The target is a Tat pathway signal sequence domain protein from Micrococcus.

Target sequence: MRMDIKKKLAALSAGAVVAGLLTAAPSAGAAPTPAGEDTPSLDAYCAEEYWTNTSVTSNIFKQSHSSYSSVSGAPGVTLTIATGRTFGVSGDITGELSGDVSAILAGVSAKAGTRVGVNYSSTNTVSGSWKVPSTYTNGGKLAIGAKRAQGTWSRQMLNKSCNVVTLRSGSFYTPWQQFYFQHYRL

Starting minibinder sequence: QRITFEEFIEELRRLLKEKGYELPADLLKAMEENKDDRDKVVELVMEWMSKKPISGQKFEKLFDAFDQ

Predicted structure:
């Protein structure tokens, strides 16, 4: 009797800290100009505030770098990628200062609904299996990798003149911190 | 077009230096001990990098050039 324990579960060890208290500003970029544009020569002053916006536009699978991260086979063959091997998926963030990274990752994780990192590498604990359809006359491929949350980020501030100004911005493609399997028709 | 292990290390050091990092001596030693296993070399680097806030675009291209 083999133990068939739930090592197949995608367990997110997500930090349970409510990062949304500091970063959940879906109204970010909203101009602080309510109704009433008939202001004279105002000496209006705003307290300076800073925040990081993230916008996740897609989550796209990226195969792991290992030469063992895929297997191909003929129609009707069951392809399997076993547990026990270490795989890895690279990511990138552009335009950032080093102090930006944690806020960007937190914002992306919140929007993606799962933890992301700049890279992901781990020992695989879930086997993947897929039978190549008989209609795939040139065969099929099974790959292990991770989805990467892709999009743009910006660091903004509200200045003393009550204007929102972008200080820095860039893009990201940051892997989820769990493996997925993707299959392809060849 | 596979780059050599020595070319891989040279470029890796350059990219890390651009980000303010140095290749740790113990990591380099482990990579040298495994230099005939390109997948293991990349695995060692990626495992170490996964604990750092290091951007990976140029690293991704370097790893592909090496472990292809």
């Amino acid at each position: 009797m083999r133990m068939d324990i739930k090592k197949k579960l995608a367990a997110l060890s997500a930090g349970a800290v409510v990062a949304g208290l500091l970063t959940a500003a879906p109204s970010a970029g909203a101009a602080p100009t309510p109704a009433g544009e008939d202001t004279p020569s105002l000496d209006a002053y705003c307290a300076e505030e800073y925040w990081t916006n993230t916008s996740v536009t897609s989550n796209i699978f990226k195969q792991s770098h290992s030469s063992y991260s895929s297997v191909s086979g003929a129609p009707g063959v069951t392809l399997t990628i076993a547990t026990g091997r270490t795989f890895g998926v690279s990511g990138d963030i552009t335009g950032e200062l080093s102090g930006d990274v944690s806020a960007i990752l937190a914002g992306v994780s919140a929007k993606a609904g799962t933890r992301v990192g700049v890279n992901y590498s781990s020992t695989n604990t879930v086997s993947g299996s897929w039978k190549v359809p008989s209609t795939y006359t040139n065969g099929g491929k099974l790959a292990i990798g991770a989805k990467r949350a892709q999009g743009t980020w910006s660091r903004q501030m509200l200045n003393k003149s009550c204007n929102v100004v972008t200080l820095r911005s860039g893009s990201f493609y940051t892997p989820w911190q769990q493996f997925y399997f993707q299959h392809y028709r060849l | 077009q596979r780059i050599t292990f020595e070319e891989f290390i040279e470029e890796l050091r350059r990219l890390l230096k651009e980000k303010g990092y140095e290749l740790p001596a113990d990591l380099l030693k482990a990579m040298e001990e495994n230099k005939d296993d390109r997948d293991k070399v990349v695995e060692l680097v990626m495992e170490w990098m996964s604990k750092k806030p290091i951007s990976g675009q140029k690293f991704e291209k370097l790893f592909d050039a090496f472990d292809q």

Every structure here is predicted, and every binding outcome is computed from those structures rather than measured.

## Mutant 1

Due to M46H, M49Y, G56H and D64N, the predicted interaction is undermined. In the starting binder, M46 on helix 3 lies against target H65, G88 and V89, loop residue G56 pairs backbones with target G91, and D64 hydrogen-bonds to target H65. The mutant cannot be placed reliably, so the cause is unresolved. The starting design remains the parent.

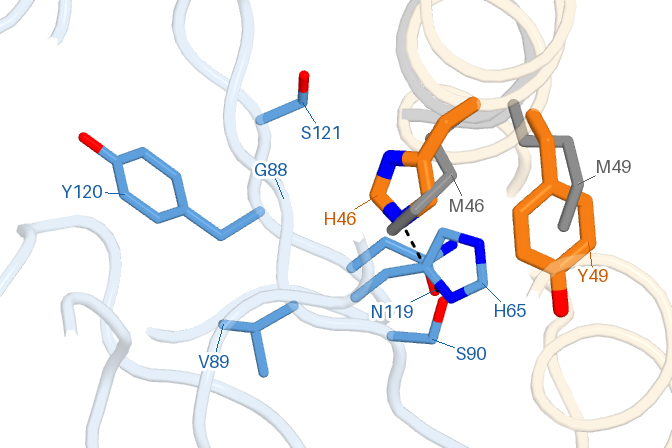
M46H and M49Y near target H65, V89 and N119, with old side chains gray, new ones orange and target residues blue. These views use one predicted model apiece and draw its polar contacts as dashes; the description keeps to bonds found in a majority of the models.

## Mutant 2

Within the binder, M46L leaves predicted affinity about the same. Leucine keeps roughly methionine's bulk and hydrophobicity, which may suffice, but the binding geometry is too uncertain to show whether the packing survives. The parent keeps M46.

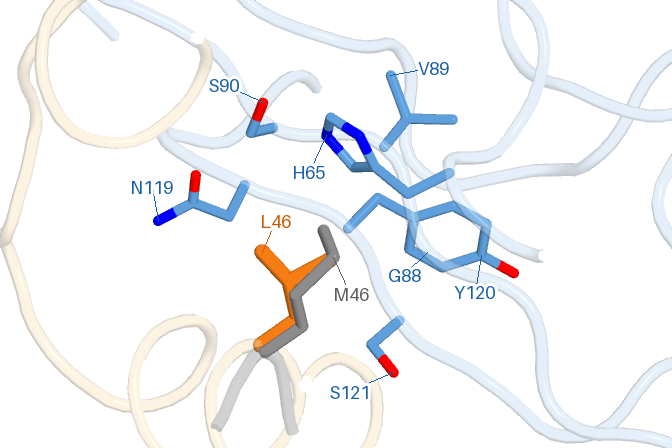
M46L beside target H65, G88 and V89.

## Mutant 3

Should the binder carry R38P, E47K, M49Q and P53G, its affinity is expected to rise sharply. Position 38 makes no lasting contact either way, while 47 and 49 still only graze the target. G53 gives up most of proline's packing against target V101, and binder D39 loses a hydrogen bond to target S67. These contacts do not explain the gain, though glycine might let the loop settle better. All four changes carry forward.

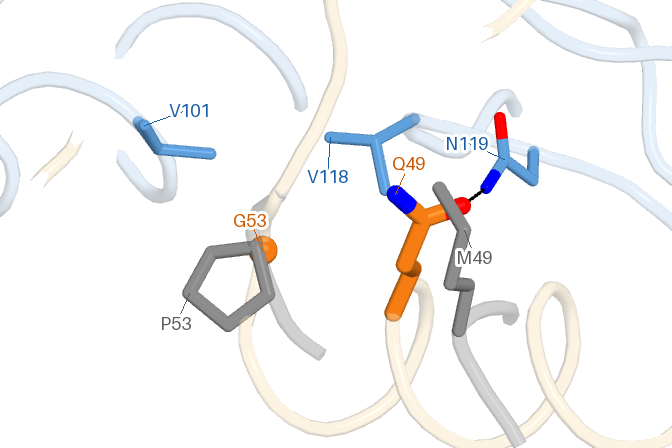
P53G and M49Q with target V101, V118 and N119.

## Mutant 4

With T4S and Y21F, the modelled interaction is reinforced. Both sit in binder loops: position 4 has no stable target contact, and removing the Y21 hydroxyl ends a faint touch on target S98. The interface offers no clear reason for the gain. This mutant becomes the parent.

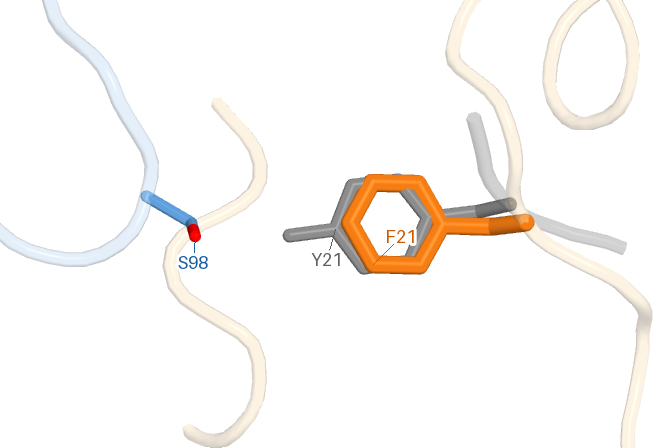
Y21F near target S98.

## Mutant 5

Together, S50T and Q57T greatly decrease the binder's predicted affinity. S50 hydrogen-bonds to target N119, including its backbone, whereas T50 rests against target V118. T57 gains a hydrogen bond to target D92, but binder positions 56 and 57 lose their backbone pairing with target G91. Threonine's branching may disturb the close fit along these strands, though neither change is isolated. Neither is kept.

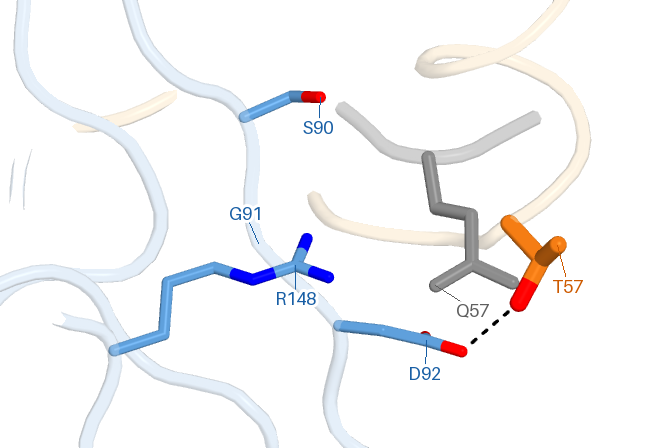
Q57T with target S90, G91, D92 and R148.

## Mutant 6

If the binder carries E43R, M46V, S50A and G56N, its affinity is predicted to fall steeply. No dependable binding mode emerges. The changes reverse a charge beside target T86, shorten the methionine, remove the hydroxyl near target N119 and add a side chain where glycine meets target G91. Any could contribute, and the parent stands.

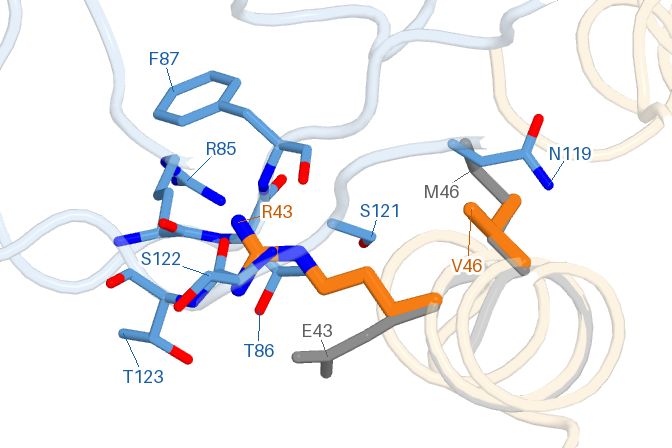
M46V and E43R, overlaid on the parent's pose, near target T86, N119 and S121.

## Mutant 7

Due to D39P, K47T, E60K and F63L, the computed interaction is severely undermined. On the parent's helix 4, E60 forms a salt bridge with target K62 and F63 leans on target H65. Lysine at 60 could replace attraction with repulsion, but the mutant's placement is uncertain and no single change can be blamed. The set is dropped.

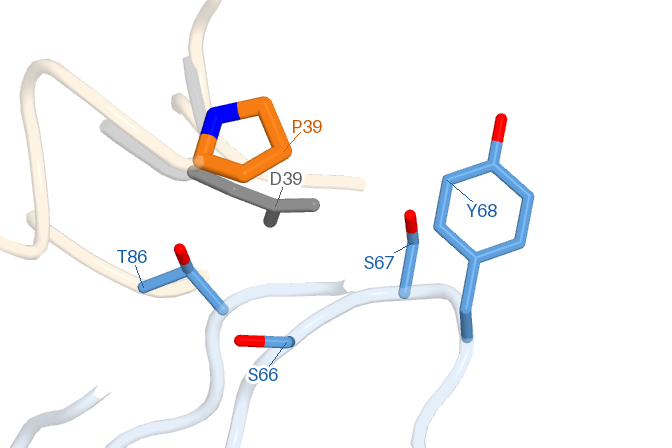
D39P, superimposed on the parent's pose, with target S66, S67, Y68 and T86.

## Mutant 8

Within the binder, I54Q markedly decreases predicted affinity. The backbone of loop residue I54 hydrogen-bonds to target N119, while Q54 only skims target V118 and N119. Glutamine has the same backbone groups, so the hydrophobic isoleucine probably helps position the loop. I54 stays.

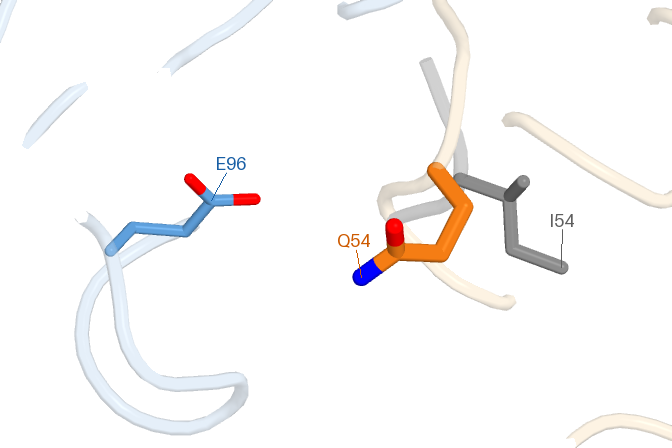
I54Q with target E96.

## Mutant 9

Should the binder carry S50F and D67Q, its affinity is expected to drop far below the parent's. F50 trades serine's hydrogen bonds for packing across target G88, V89 and N119 to S121, while binder M46 loses target V89 and N119. The ring may be crowding out methionine, although Q67, newly hydrogen-bonded to target H65, could also matter. Both are discarded.

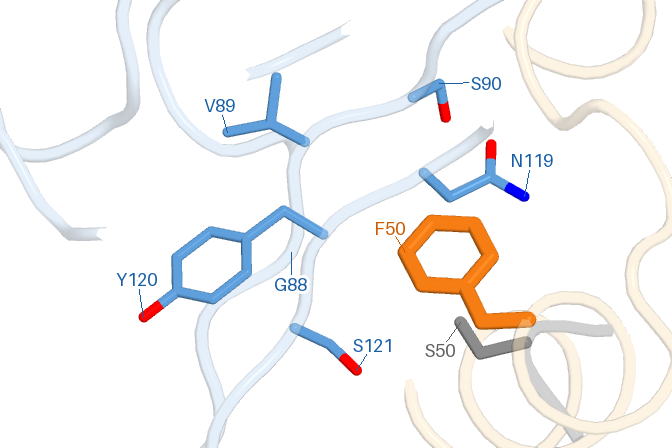
S50F near target G88, V89 and N119, with the parent laid onto the mutant's pose.

## Mutant 10

With M46T, the predicted interaction is greatly weakened. M46 spans target H65, G88, V89, N119 and S121; threonine holds none of them, and binder V42 and F63 also lose target H65. A short, polar side chain seems unable to cover the strand surface around target G88. The parent is retained.

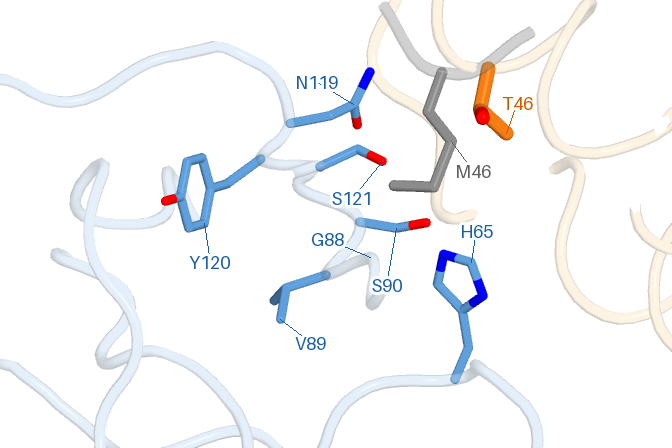
M46T with target H65, G88, V89, N119 and S121.

## Mutant 11

In combination, M46G and E60V sharply decrease computed affinity. They remove both the methionine side chain and the carboxylate that pairs with target K62. Either loss could be costly, but there is no trustworthy model of the complex, and neither change carries forward.

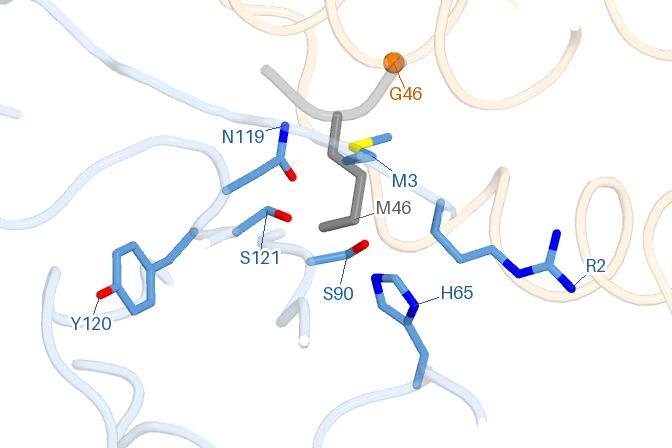
M46G with target H65, S90, N119 and S121.

## Mutant 12

If the binder takes S4T, K47E, Q49M and Q57R, its affinity is predicted to fall heavily. R57 preserves the backbone pairing with target G91 and adds a salt bridge to target D92. The other changes restore starting residues without altering their sparse contacts. The contacts therefore leave the loss unexplained, and the parent stays.

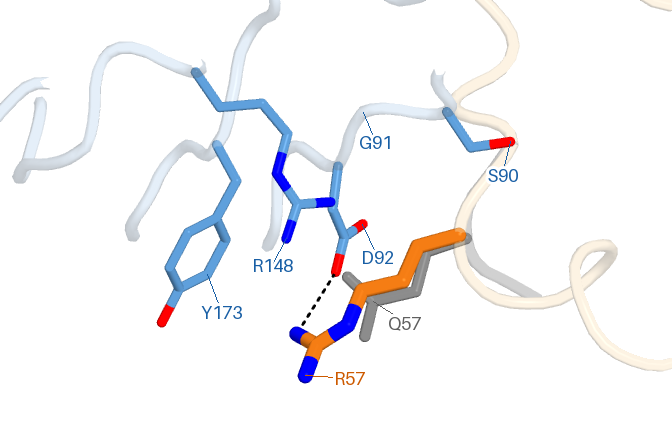
Q57R with target G91, D92, R148 and Y173.

## Mutant 13

Due to E43Q, the modelled interaction is undermined. On helix 3, E43 lies against target T86 and S121, while glutamine keeps only T86. The two are similar in size, so the charge may help orient the side chain among these hydroxyl-bearing residues. E43 is kept.

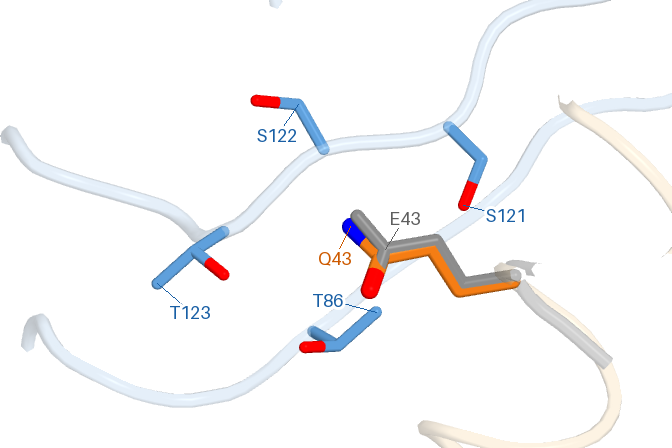
E43Q with target T86 and S121 to T123.

## Mutant 14

Within the binder, K47T increases predicted affinity. Lysine only brushes target S121 and threonine makes no lasting contact, so the benefit is probably indirect. Binder D39 now lies against target S66 and T86, and binder Q49 hydrogen-bonds to target N119, suggesting that helix 3 resettles. The backbone bonds from binder I54 to target N119 and binder G56 to target G91 disappear despite the gain. This is the new parent.

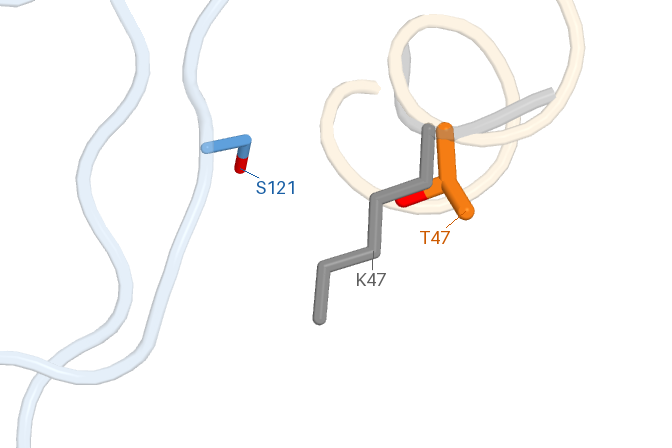
K47T near target S121.

## Mutant 15

Should the binder carry M46Y, its affinity is expected to fall steeply. M46 here fits against target G88 to S90, N119 and S121. A rigid, bulky ring may not fit where flexible methionine does, though the mutant's position cannot be established. Methionine stays.

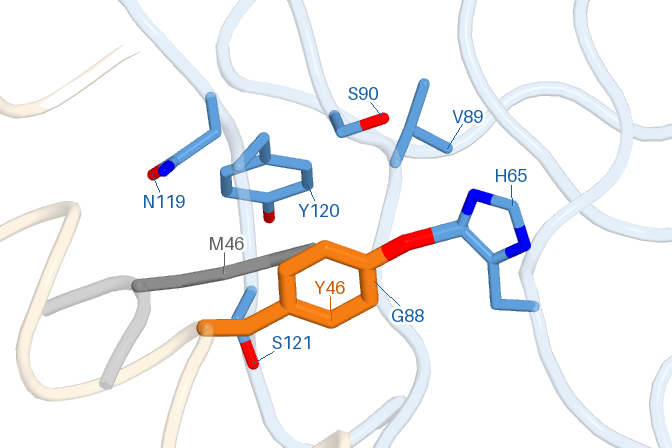
M46Y with target G88 to S90 and N119 to S121.

## Mutant 16

With D39T and Q68I, the predicted interaction is strongly undermined. T39 loses aspartate's hydrogen bond to target S66 and most of its contact with target T86, while terminal I68 gains a backbone hydrogen bond to target S67. The binder's I54 and G56 backbone bonds return, but its E43, M46 and Q49 all lose contacts. Poorer seating of helix 3 is plausible, though the changes are not tested separately. Both are dropped.

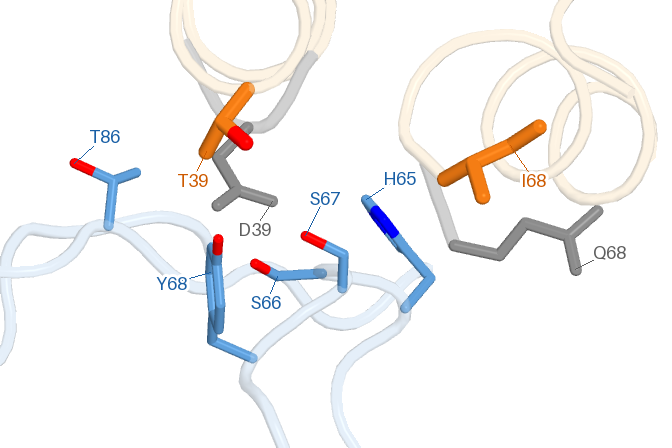
D39T and Q68I with target H65 to Y68 and T86.

## Mutant 17

Within the binder, W48Y increases predicted affinity. Neither aromatic residue at this helix 3 position steadily touches the target, so contacts do not explain the gain. The smaller ring might suit the binder's own packing. The change is kept.

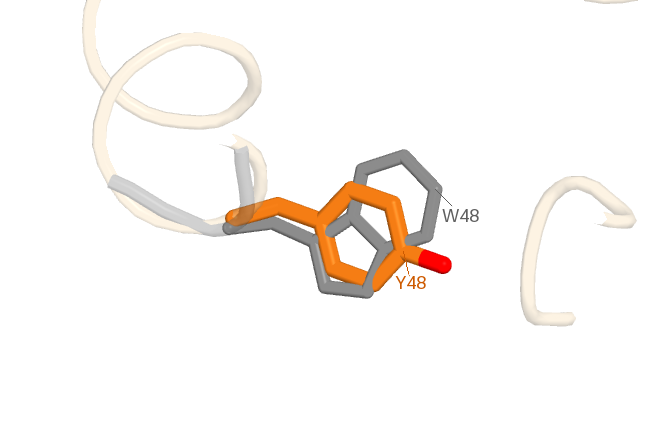
W48Y, with no target residue close enough to draw.

## The resulting design

Mutant 17 is the best design overall, with a confidently modelled interface and far better predicted binding than the start. It carries T4S, Y21F, R38P, E47T (by way of lysine), W48Y, M49Q and P53G.

Final sequence: QRISFEEFIEELRRLLKEKGFELPADLLKAMEENKDDPDKVVELVMTYQSKKGISGQKFEKLFDAFDQ

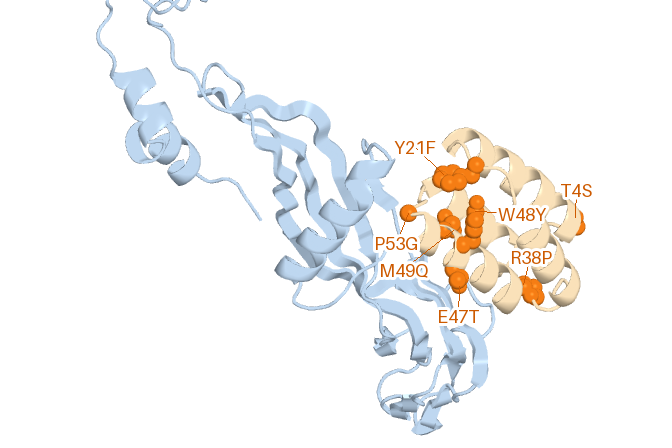
The final complex, with the target pale blue, the binder pale orange and side chains that differ from the start as orange spheres.

## What this target wants

The predictions favor binder helix 3 seated against the target strands around G88 and N119. Binder position 46 wants a sizeable, nonaromatic hydrophobic side chain. Methionine is best supported, leucine ties in the starting design with uncertain geometry, and threonine and tyrosine are heavily penalized. Glutamate is preferred to glutamine at 43, and isoleucine to glutamine at 54.

The favored model also uses binder D39 at target S66, binder Q49 at target N119, and binder S55 and G56 along target D92 and I93. Acidic binder E60 meets target K62 and R148, while binder F63, D64 and D67 gather at target H65. These residues, and the small, polar S50, are reasonable to preserve, although none is tested alone.

At the binder's margins, the predictions favor T47 and Y48 without any stable target contact. They argue against shrinking position 46 or making it aromatic and, more tentatively, against bulk at 50, replacing G56 or Q57, and positive charge at 43 or 60.